Shaping a nanobody against a secreted Nocardioides protein

A glutamine sits one step from the end of the target chain, its amide able to both give and accept hydrogen bonds. It marks one edge of a largely helical site, dotted with aspartates and hydrophobic side chains, on a secreted protein from an unclassified Nocardioides.

The target sequence, possibly one domain of the protein: MKKRLAVVVACCCISLTGCGDDEPAKSGEKPSQTVEPTLTHDEVIKQGDAICAASNEKIDAANDNFINPDEPTEAEFRVAVSDVVIPELTDQIKDLRALKVPADDAATITGMLDAIEEDLAVLERDPLALLQDTTFARANTIAQEYGFLVCGQA

The starting nanobody: QVQLVESGGGSVQAGGSLRLSCAASGTISDLNVVGWFRQAPGKEREGVAALRVKSLRTYYADSVKGRFTVSLDNAKNTVYLQMNSLKPEDTALYYCAATLGFPLIPFEPSKYFYWGQGTQVTVSA

Here is the predicted structure of the unmutated complex.
Amino acid sequence: MKKRLAVVVACCCISLTGCGDDEPAKSGEKPSQTVEPTLTHDEVIKQGDAICAASNEKIDAANDNFINPDEPTEAEFRVAVSDVVIPELTDQIKDLRALKVPADDAATITGMLDAIEEDLAVLERDPLALLQDTTFARANTIAQEYGFLVCGQA
Amino acid sequence: QVQLVESGGGSVQAGGSLRLSCAASGTISDLNVVGWFRQAPGKEREGVAALRVKSLRTYYADSVKGRFTVSLDNAKNTVYLQMNSLKPEDTALYYCAATLGFPLIPFEPSKYFYWGQGTQVTVSA
């Protein structure tokens, strides 16, 4: 049980309040912030790569649903992209956008995530585009230059 | 950065065996998929075998099923390809490749971001 003694001790100095000019404590008001701390560049990489690795594990598990896992049919592949790849990468983007990135890094991270979203829209129209060398290439380049390992290998 | 070094290639008569090794410079348990690819002269590079590092799930091209086995030794930071009942058509430059990504088809080379330099396997009739 905490006592309020610490508060009383602080008030001891203001026991002489009651006269004197009002310092306008009004303009001040620094909002109390209880937000999570901003991550460092290296923490963004570590946490981001962990997010991407978790998505990759779920996507890898979709391969186990193919009748012949090393040679899925086109229909099986299309379903895996639509039902697993796209939803998992959509959740991945959401989690990556929630990271408290440094201000200097924000444009780069946003640009990377926007590039992923553009390619997800392509996959929604044509799931076989996942097999193209160009799919996620721009996002991968941004991610690799930033320092991601896992997220840069979509 | 991961570096991959293949070894164990050589010449063998048909019906013989070889074991290829792929040693990783980083921690191999940090990789997601390791694959073996091969390229014969005048042919396109093709997938041979792959292993998902965490689940130990393995994949084989139809041409090598029942003859080749891929395995992982975490303590030695190495992936192996045991090649049995070798045929002249197995003659190729064999590459180890790896990725941290998600190759939904394990033999898609564009999804592999680390590549070794290759080791030659030659199978004479």

All structures and outcomes here come from computer predictions, and none has been confirmed by experiment. Numbering runs sequentially along each chain, without an antibody scheme. Edited residues are the binder's, and the partners they touch are the target's. Each mutant is built on and compared with the working design, the best so far.

We begin with Y59D and L104G. Tyr59 in CDR2 hydrogen bonds to Asn63 and rests on Pro69, while Leu104 in CDR3 nestles against Asn63, Phe66, Phe77 and Leu130. Swapped into the starting design, the pair severely impairs predicted binding. No reliable pose emerges. Glycine probably leaves a hydrophobic pocket empty, and aspartate brings negative charge to an acidic surface.

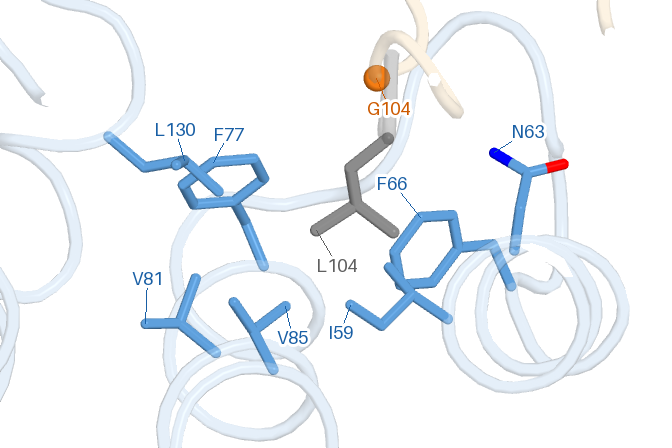
L104G overlaid on the earlier pose near target Phe66, Phe77 and Leu130, with the old side chain gray, the new orange and the target blue. The close-ups each come from a single predicted structure, whose polar contacts are dashed; the text goes by what most predictions agree on, which may be fewer bonds.

R57K changes a CDR2 arginine that forms a salt bridge with Asp64, and S110T a CDR3 serine that hydrogen bonds to Asp133. Together they likely favor complex formation, and both join the working design. Lys57 keeps the bridge, and Thr110 now packs against Asp133. The binder's Glu108 also no longer sits close to Asp133, which may ease repulsion.

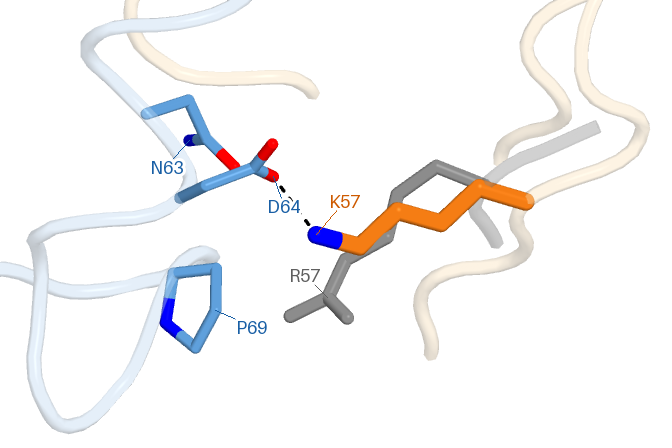
R57K beside target Asn63, Asp64 and Pro69.

Y59F removes the hydroxyl from the tyrosine bonded to Asn63, and K111L replaces a CDR3 lysine bonded to the backbone of Leu130. The predicted result is much worse. Phe59 still lies against Asn63, Pro69 and Asp70, but Leu111 only grazes Leu130. Both hydrogen bonds are gone, along with a positive charge, and packing apparently cannot compensate.

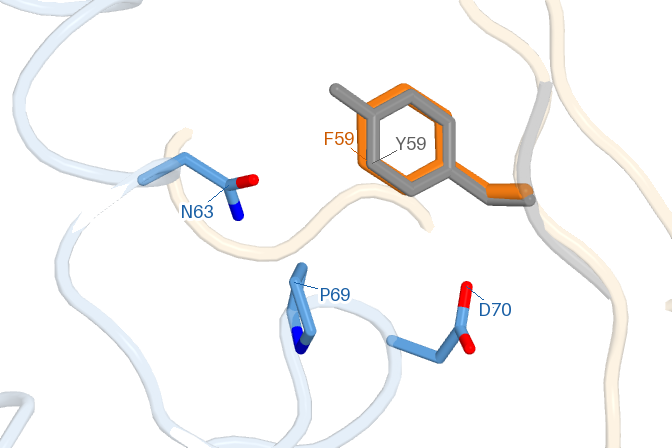
Y59F beside target Asn63, Pro69 and Asp70.

F102M and F107W alter two CDR3 rings, one against Asn56, Ile59, Leu89 and Ala154, the other against Asp70. In this model, they appear to leave the binder better at binding, and both are kept. Met102 settles against Asn56, Ile59 and Asp60, while Trp107 hydrogen bonds to the Asp70 backbone. That bond, which a phenyl ring cannot make, may help offset those lost by the binder's Asn32 and Lys111.

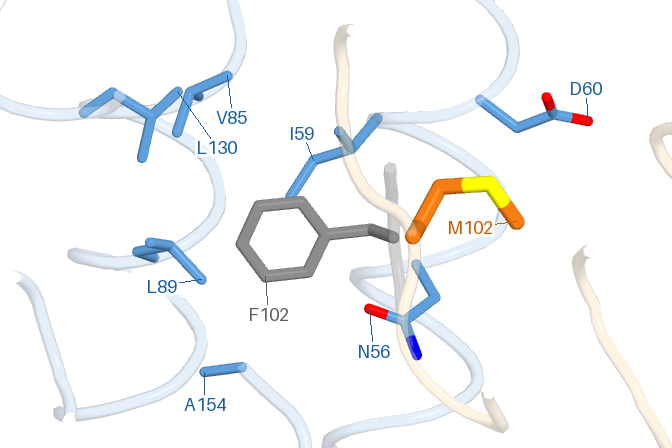
F102M among target Asn56, Ile59, Asp60 and Leu89.

The next mutant combines R52L, G101F, M102N and E108K. Arg52 in CDR2 forms a salt bridge with Asp60, Gly101 skims Asn56 and Gln153, Met102 covers Ile59, and Glu108 leans on Leu131. Once these edits are introduced, the nanobody is predicted to bind far more weakly. It has no dependable pose. Losing the bridge, crowding the glycine's position and putting a polar group on Ile59 could each contribute.

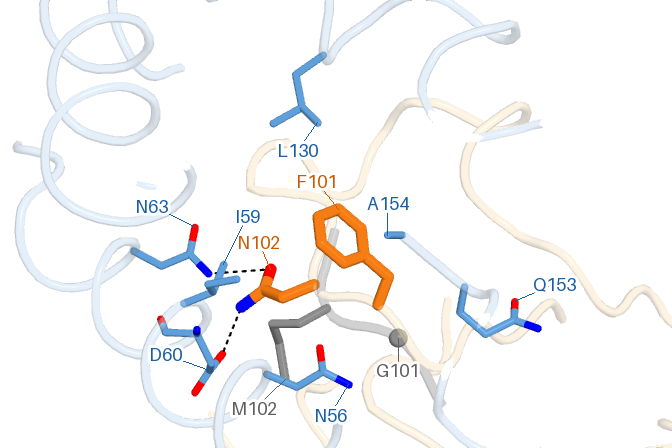
M102N and G101F near target Asn56, Ile59 and Gln153.

T58F, L100F, I105R and Y114N come together. Thr58 brushes Asp70, Leu100 lies on Leu149, Val150 and Gln153, Ile105 touches Pro72 and Phe77, and Tyr114 hydrogen bonds to Gln153. The modelled interaction loses a great deal of strength against the working design, and its geometry is uncertain. A charged arginine on the nonpolar Pro72 and Phe77 patch is one plausible cause.

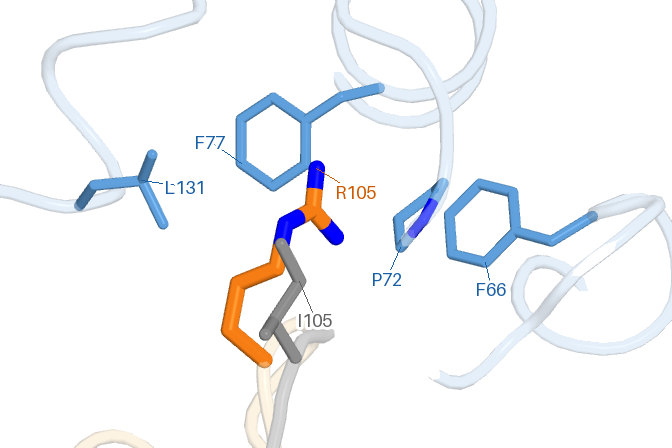
I105R overlaid on the earlier pose near target Pro72 and Phe77.

G101E and M102P change the glycine beside Asn56 and Gln153 and the methionine on Ile59. Placed in the working design, they sharply impair predicted binding. The complex cannot be placed with confidence. Glutamate may not fit where glycine did, and proline restricts the backbone while giving up methionine's reach.

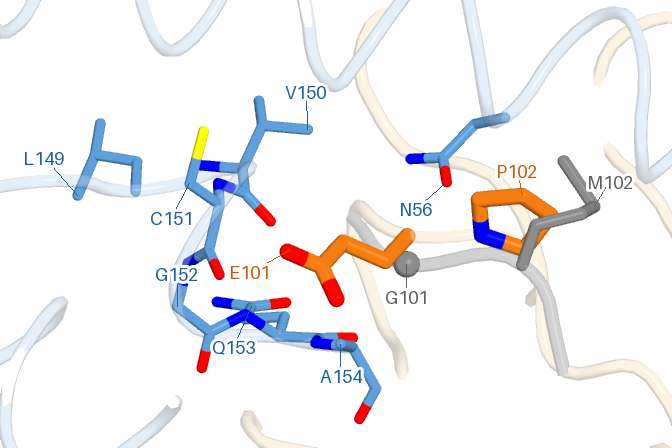
M102P and G101E overlaid on the earlier pose near target Asn56, Gln153 and Ala154.

T99H, L100Q, I105R and E108M all fall in CDR3. Thr99 hydrogen bonds to Gln153, Leu100 covers Leu149 and Val150, Ile105 meets Pro72 and Phe77, and Glu108 touches Leu131. The set likely disfavors complex formation strongly, and no trustworthy pose results. Polar replacements at two hydrophobic patches may be responsible, though Arg105 has again been tested only in company.

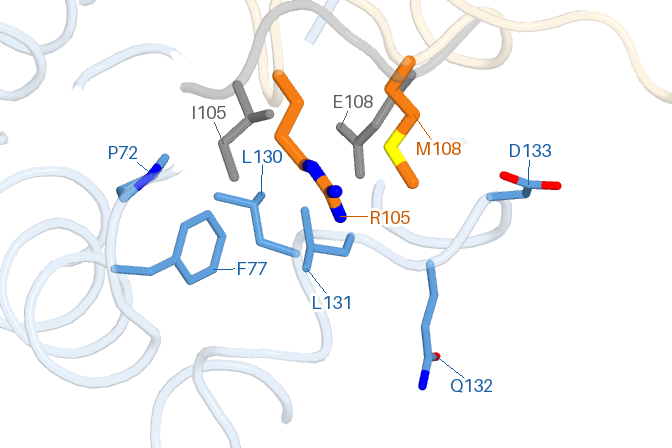
I105R and E108M overlaid on the earlier pose near target Pro72, Phe77 and Leu131.

Next come K57S, Y59I, T99N and G101S. Lys57 pairs with Asp64 and, like Tyr59, hydrogen bonds to Asn63. Thr99 bonds to Gln153, which Gly101 lightly touches. The prediction is far worse than for the working design, with no settled pose. Serine cannot form the salt bridge, nor isoleucine the tyrosine's hydrogen bond, so CDR2 plausibly loses much of its grip.

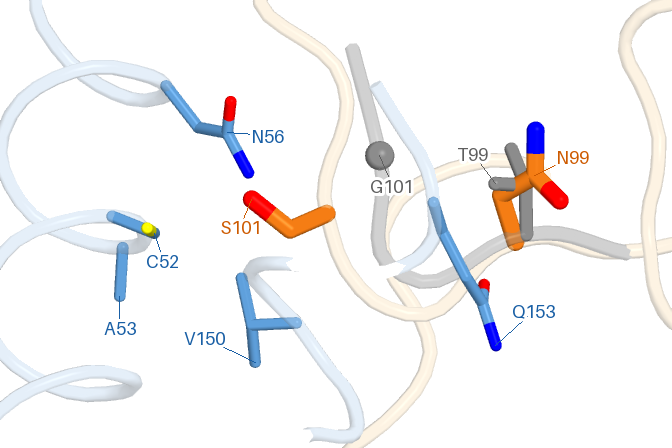
G101S and T99N overlaid on the earlier pose near target Asn56, Val150 and Gln153.

Another mutant carries Y59I, L100N, F113Y and Y114T. Tyr59 spans Asn63, Pro69 and Asp70, Leu100 sits on Leu149 and Val150, and Phe113 and Tyr114 flank Gln153. In this model, the binder appears much worse at binding. Ile59 of the binder retains only Pro69, and Thr114 makes no lasting contact, although Tyr113 stays on Gln153. Asn100 trades packing on Leu149 for a hydrogen bond to its backbone. The smaller or more polar side chains seem to surrender too much surface.

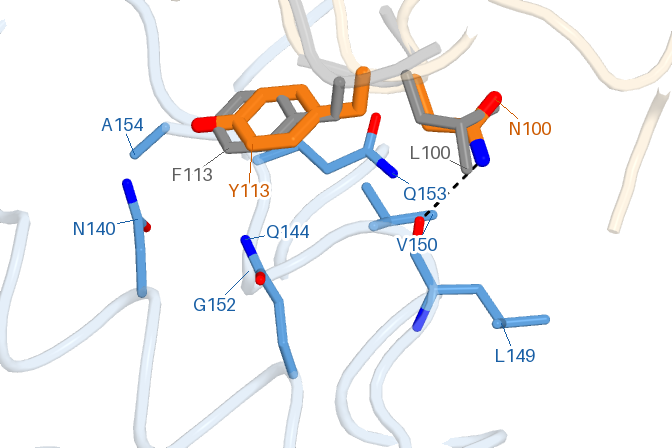
L100N and F113Y near target Leu149, Val150 and Gln153.

L100Y, P103V, I105V and E108D rework CDR3. Leu100 occupies the Leu149 and Val150 patch, Pro103 has no stable partner, Ile105 touches Pro72 and Phe77, and Glu108 rests on Leu131. With these edits the nanobody becomes a tighter binder in the prediction, and all four carry forward. Tyr100 and Val105 hold the same patches, while Asp108 hardly reaches the target. Val103 hydrogen bonds to Asp60 through its backbone, perhaps the useful change, since proline has no backbone NH to offer. The binder's Asn32 also regains its bond to Asp60.

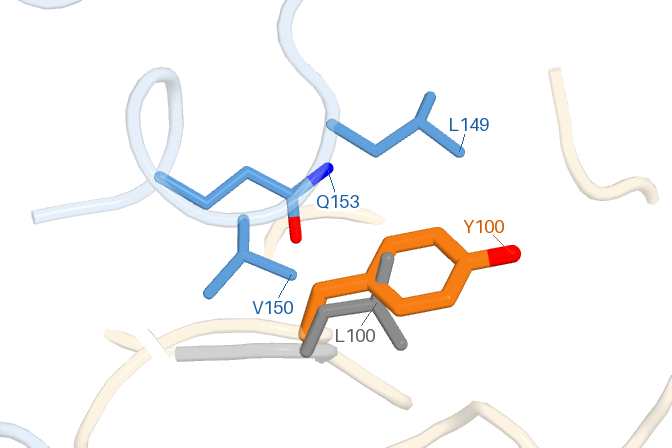
L100Y against target Leu149, Val150 and Gln153.

M102W and W107P replace the methionine now contacting Asn56, Ile59, Phe136 and Ala154 and the tryptophan bonded to Asp70. The computed interaction falls far below the strength of the working design, with no convincing pose. Tryptophan may be too bulky at 102, while proline removes the hydrogen bond donor at 107 and could distort the loop.

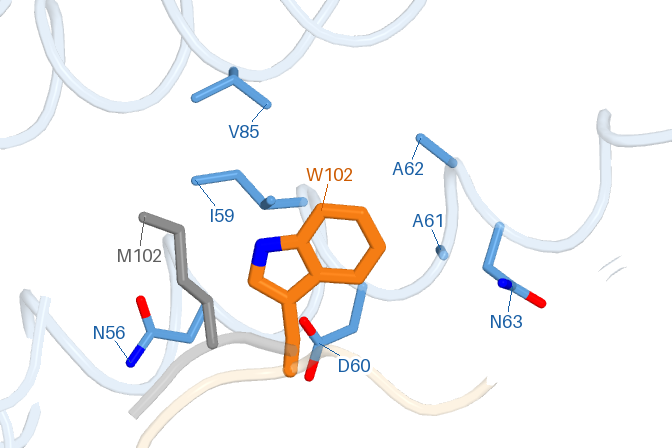
M102W overlaid on the earlier pose near target Asn56, Ile59 and Asp60.

R52K changes the arginine paired with Asp60, and Y100W enlarges the ring on Leu149, Val150 and Gln153. Introduced into the working design, they greatly impair predicted binding. Trp100 keeps the tyrosine's contacts, but Lys52 bonds to the Asp60 backbone and forms no salt bridge. That loss is the likelier explanation, suggesting that charge alone cannot replace arginine's length and shape.

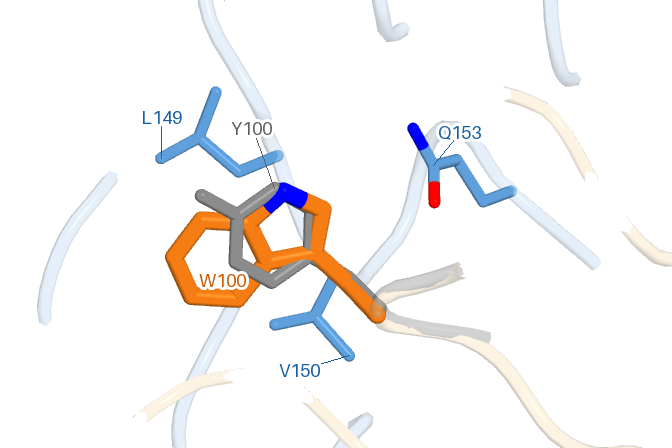
Y100W against target Leu149, Val150 and Gln153.

Y100L and M102F restore the starting residues on the Leu149 and Ile59 patches, respectively. They likely leave complex formation about the same, and the working design stays as it is. Leu100 matches the tyrosine's contacts, and Phe102 keeps Asn56, Ile59 and Ala154 while exchanging Phe136 for Leu130. Unless the effects cancel, this hints that the earlier gains owed more to the accompanying edits.

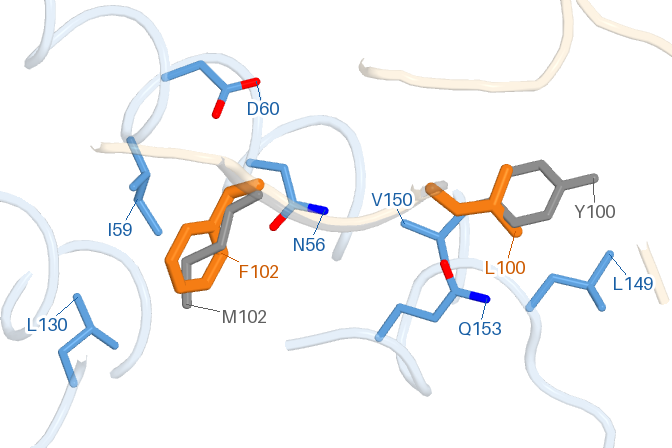
M102F and Y100L near target Ile59, Leu130, Leu149 and Val150.

V33I, V103I, P106Y and F113T form the next mutant. Val33 in CDR1 has no regular partner, Val103 bonds to Asp60, Pro106 rests on Asp70, and Phe113 lies against Gln153. The predicted outcome is much worse. Ile33 stays uninvolved, Ile103 keeps its backbone bond and Thr113 gains a bond to Gln153, but Tyr106 meets Asn63 and the pose shifts. The binder's Arg52 and Tyr59 leave their partners, Asp60 and Asn63, for Asp64, which probably costs more than the new bonds return.

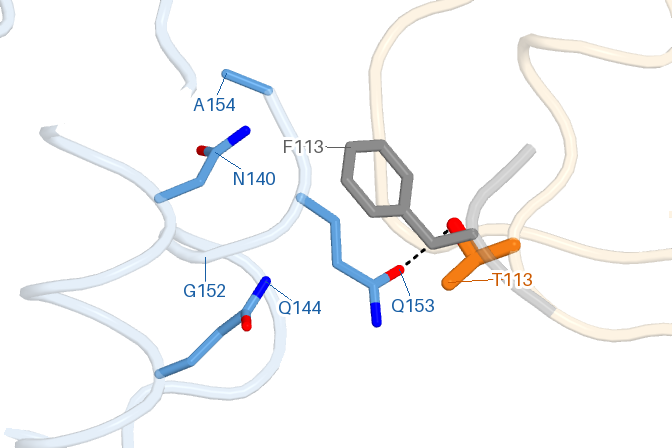
F113T near target Gly152, Gln153 and Ala154.

The best design overall is therefore the working design, carrying R57K, L100Y, F102M, P103V, I105V, F107W, E108D and S110T. It is predicted to bind far better than the start, with a confidently modelled interface.

Its sequence: QVQLVESGGGSVQAGGSLRLSCAASGTISDLNVVGWFRQAPGKEREGVAALRVKSLKTYYADSVKGRFTVSLDNAKNTVYLQMNSLKPEDTALYYCAATYGMVLVPWDPTKYFYWGQGTQVTVSA

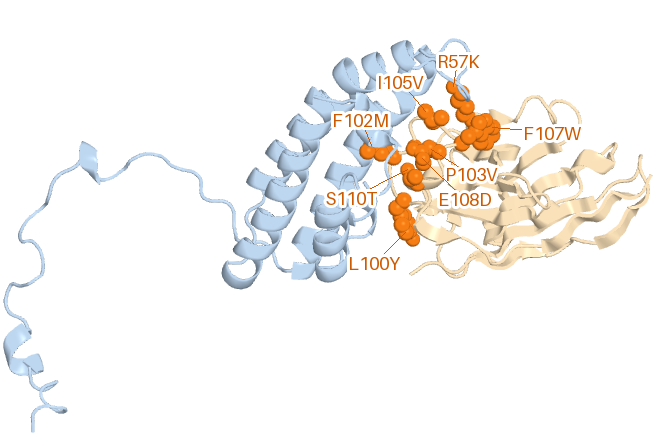
The final complex, with the target pale blue, the binder pale orange and side chains that differ from the start as orange spheres.

The predictions favor a binder that pairs polar anchors in CDR2 with a hydrophobic CDR3, though edits were always tested in groups. In CDR2, that means arginine at 52 for the target's Asp60, a positive residue at 57 for Asp64, and tyrosine at 59 for Asn63 and Pro69. In CDR3, it means leucine or tyrosine at 100 on Leu149 and Val150, methionine or phenylalanine at 102 on Ile59, leucine at 104 by Phe66 and Phe77, and valine or isoleucine at 105 on Pro72. A backbone NH at 103 suits Asp60, tryptophan at 107 suits Asp70, and the binder's Thr99, Phe113 and Tyr114 surround Gln153.

The same predictions argue against polar or charged groups on the hydrophobic patches, replacing the binder's Gly101, proline or tryptophan at 102, and any change that pulls CDR2 away from the target's Asp60 and Asn63.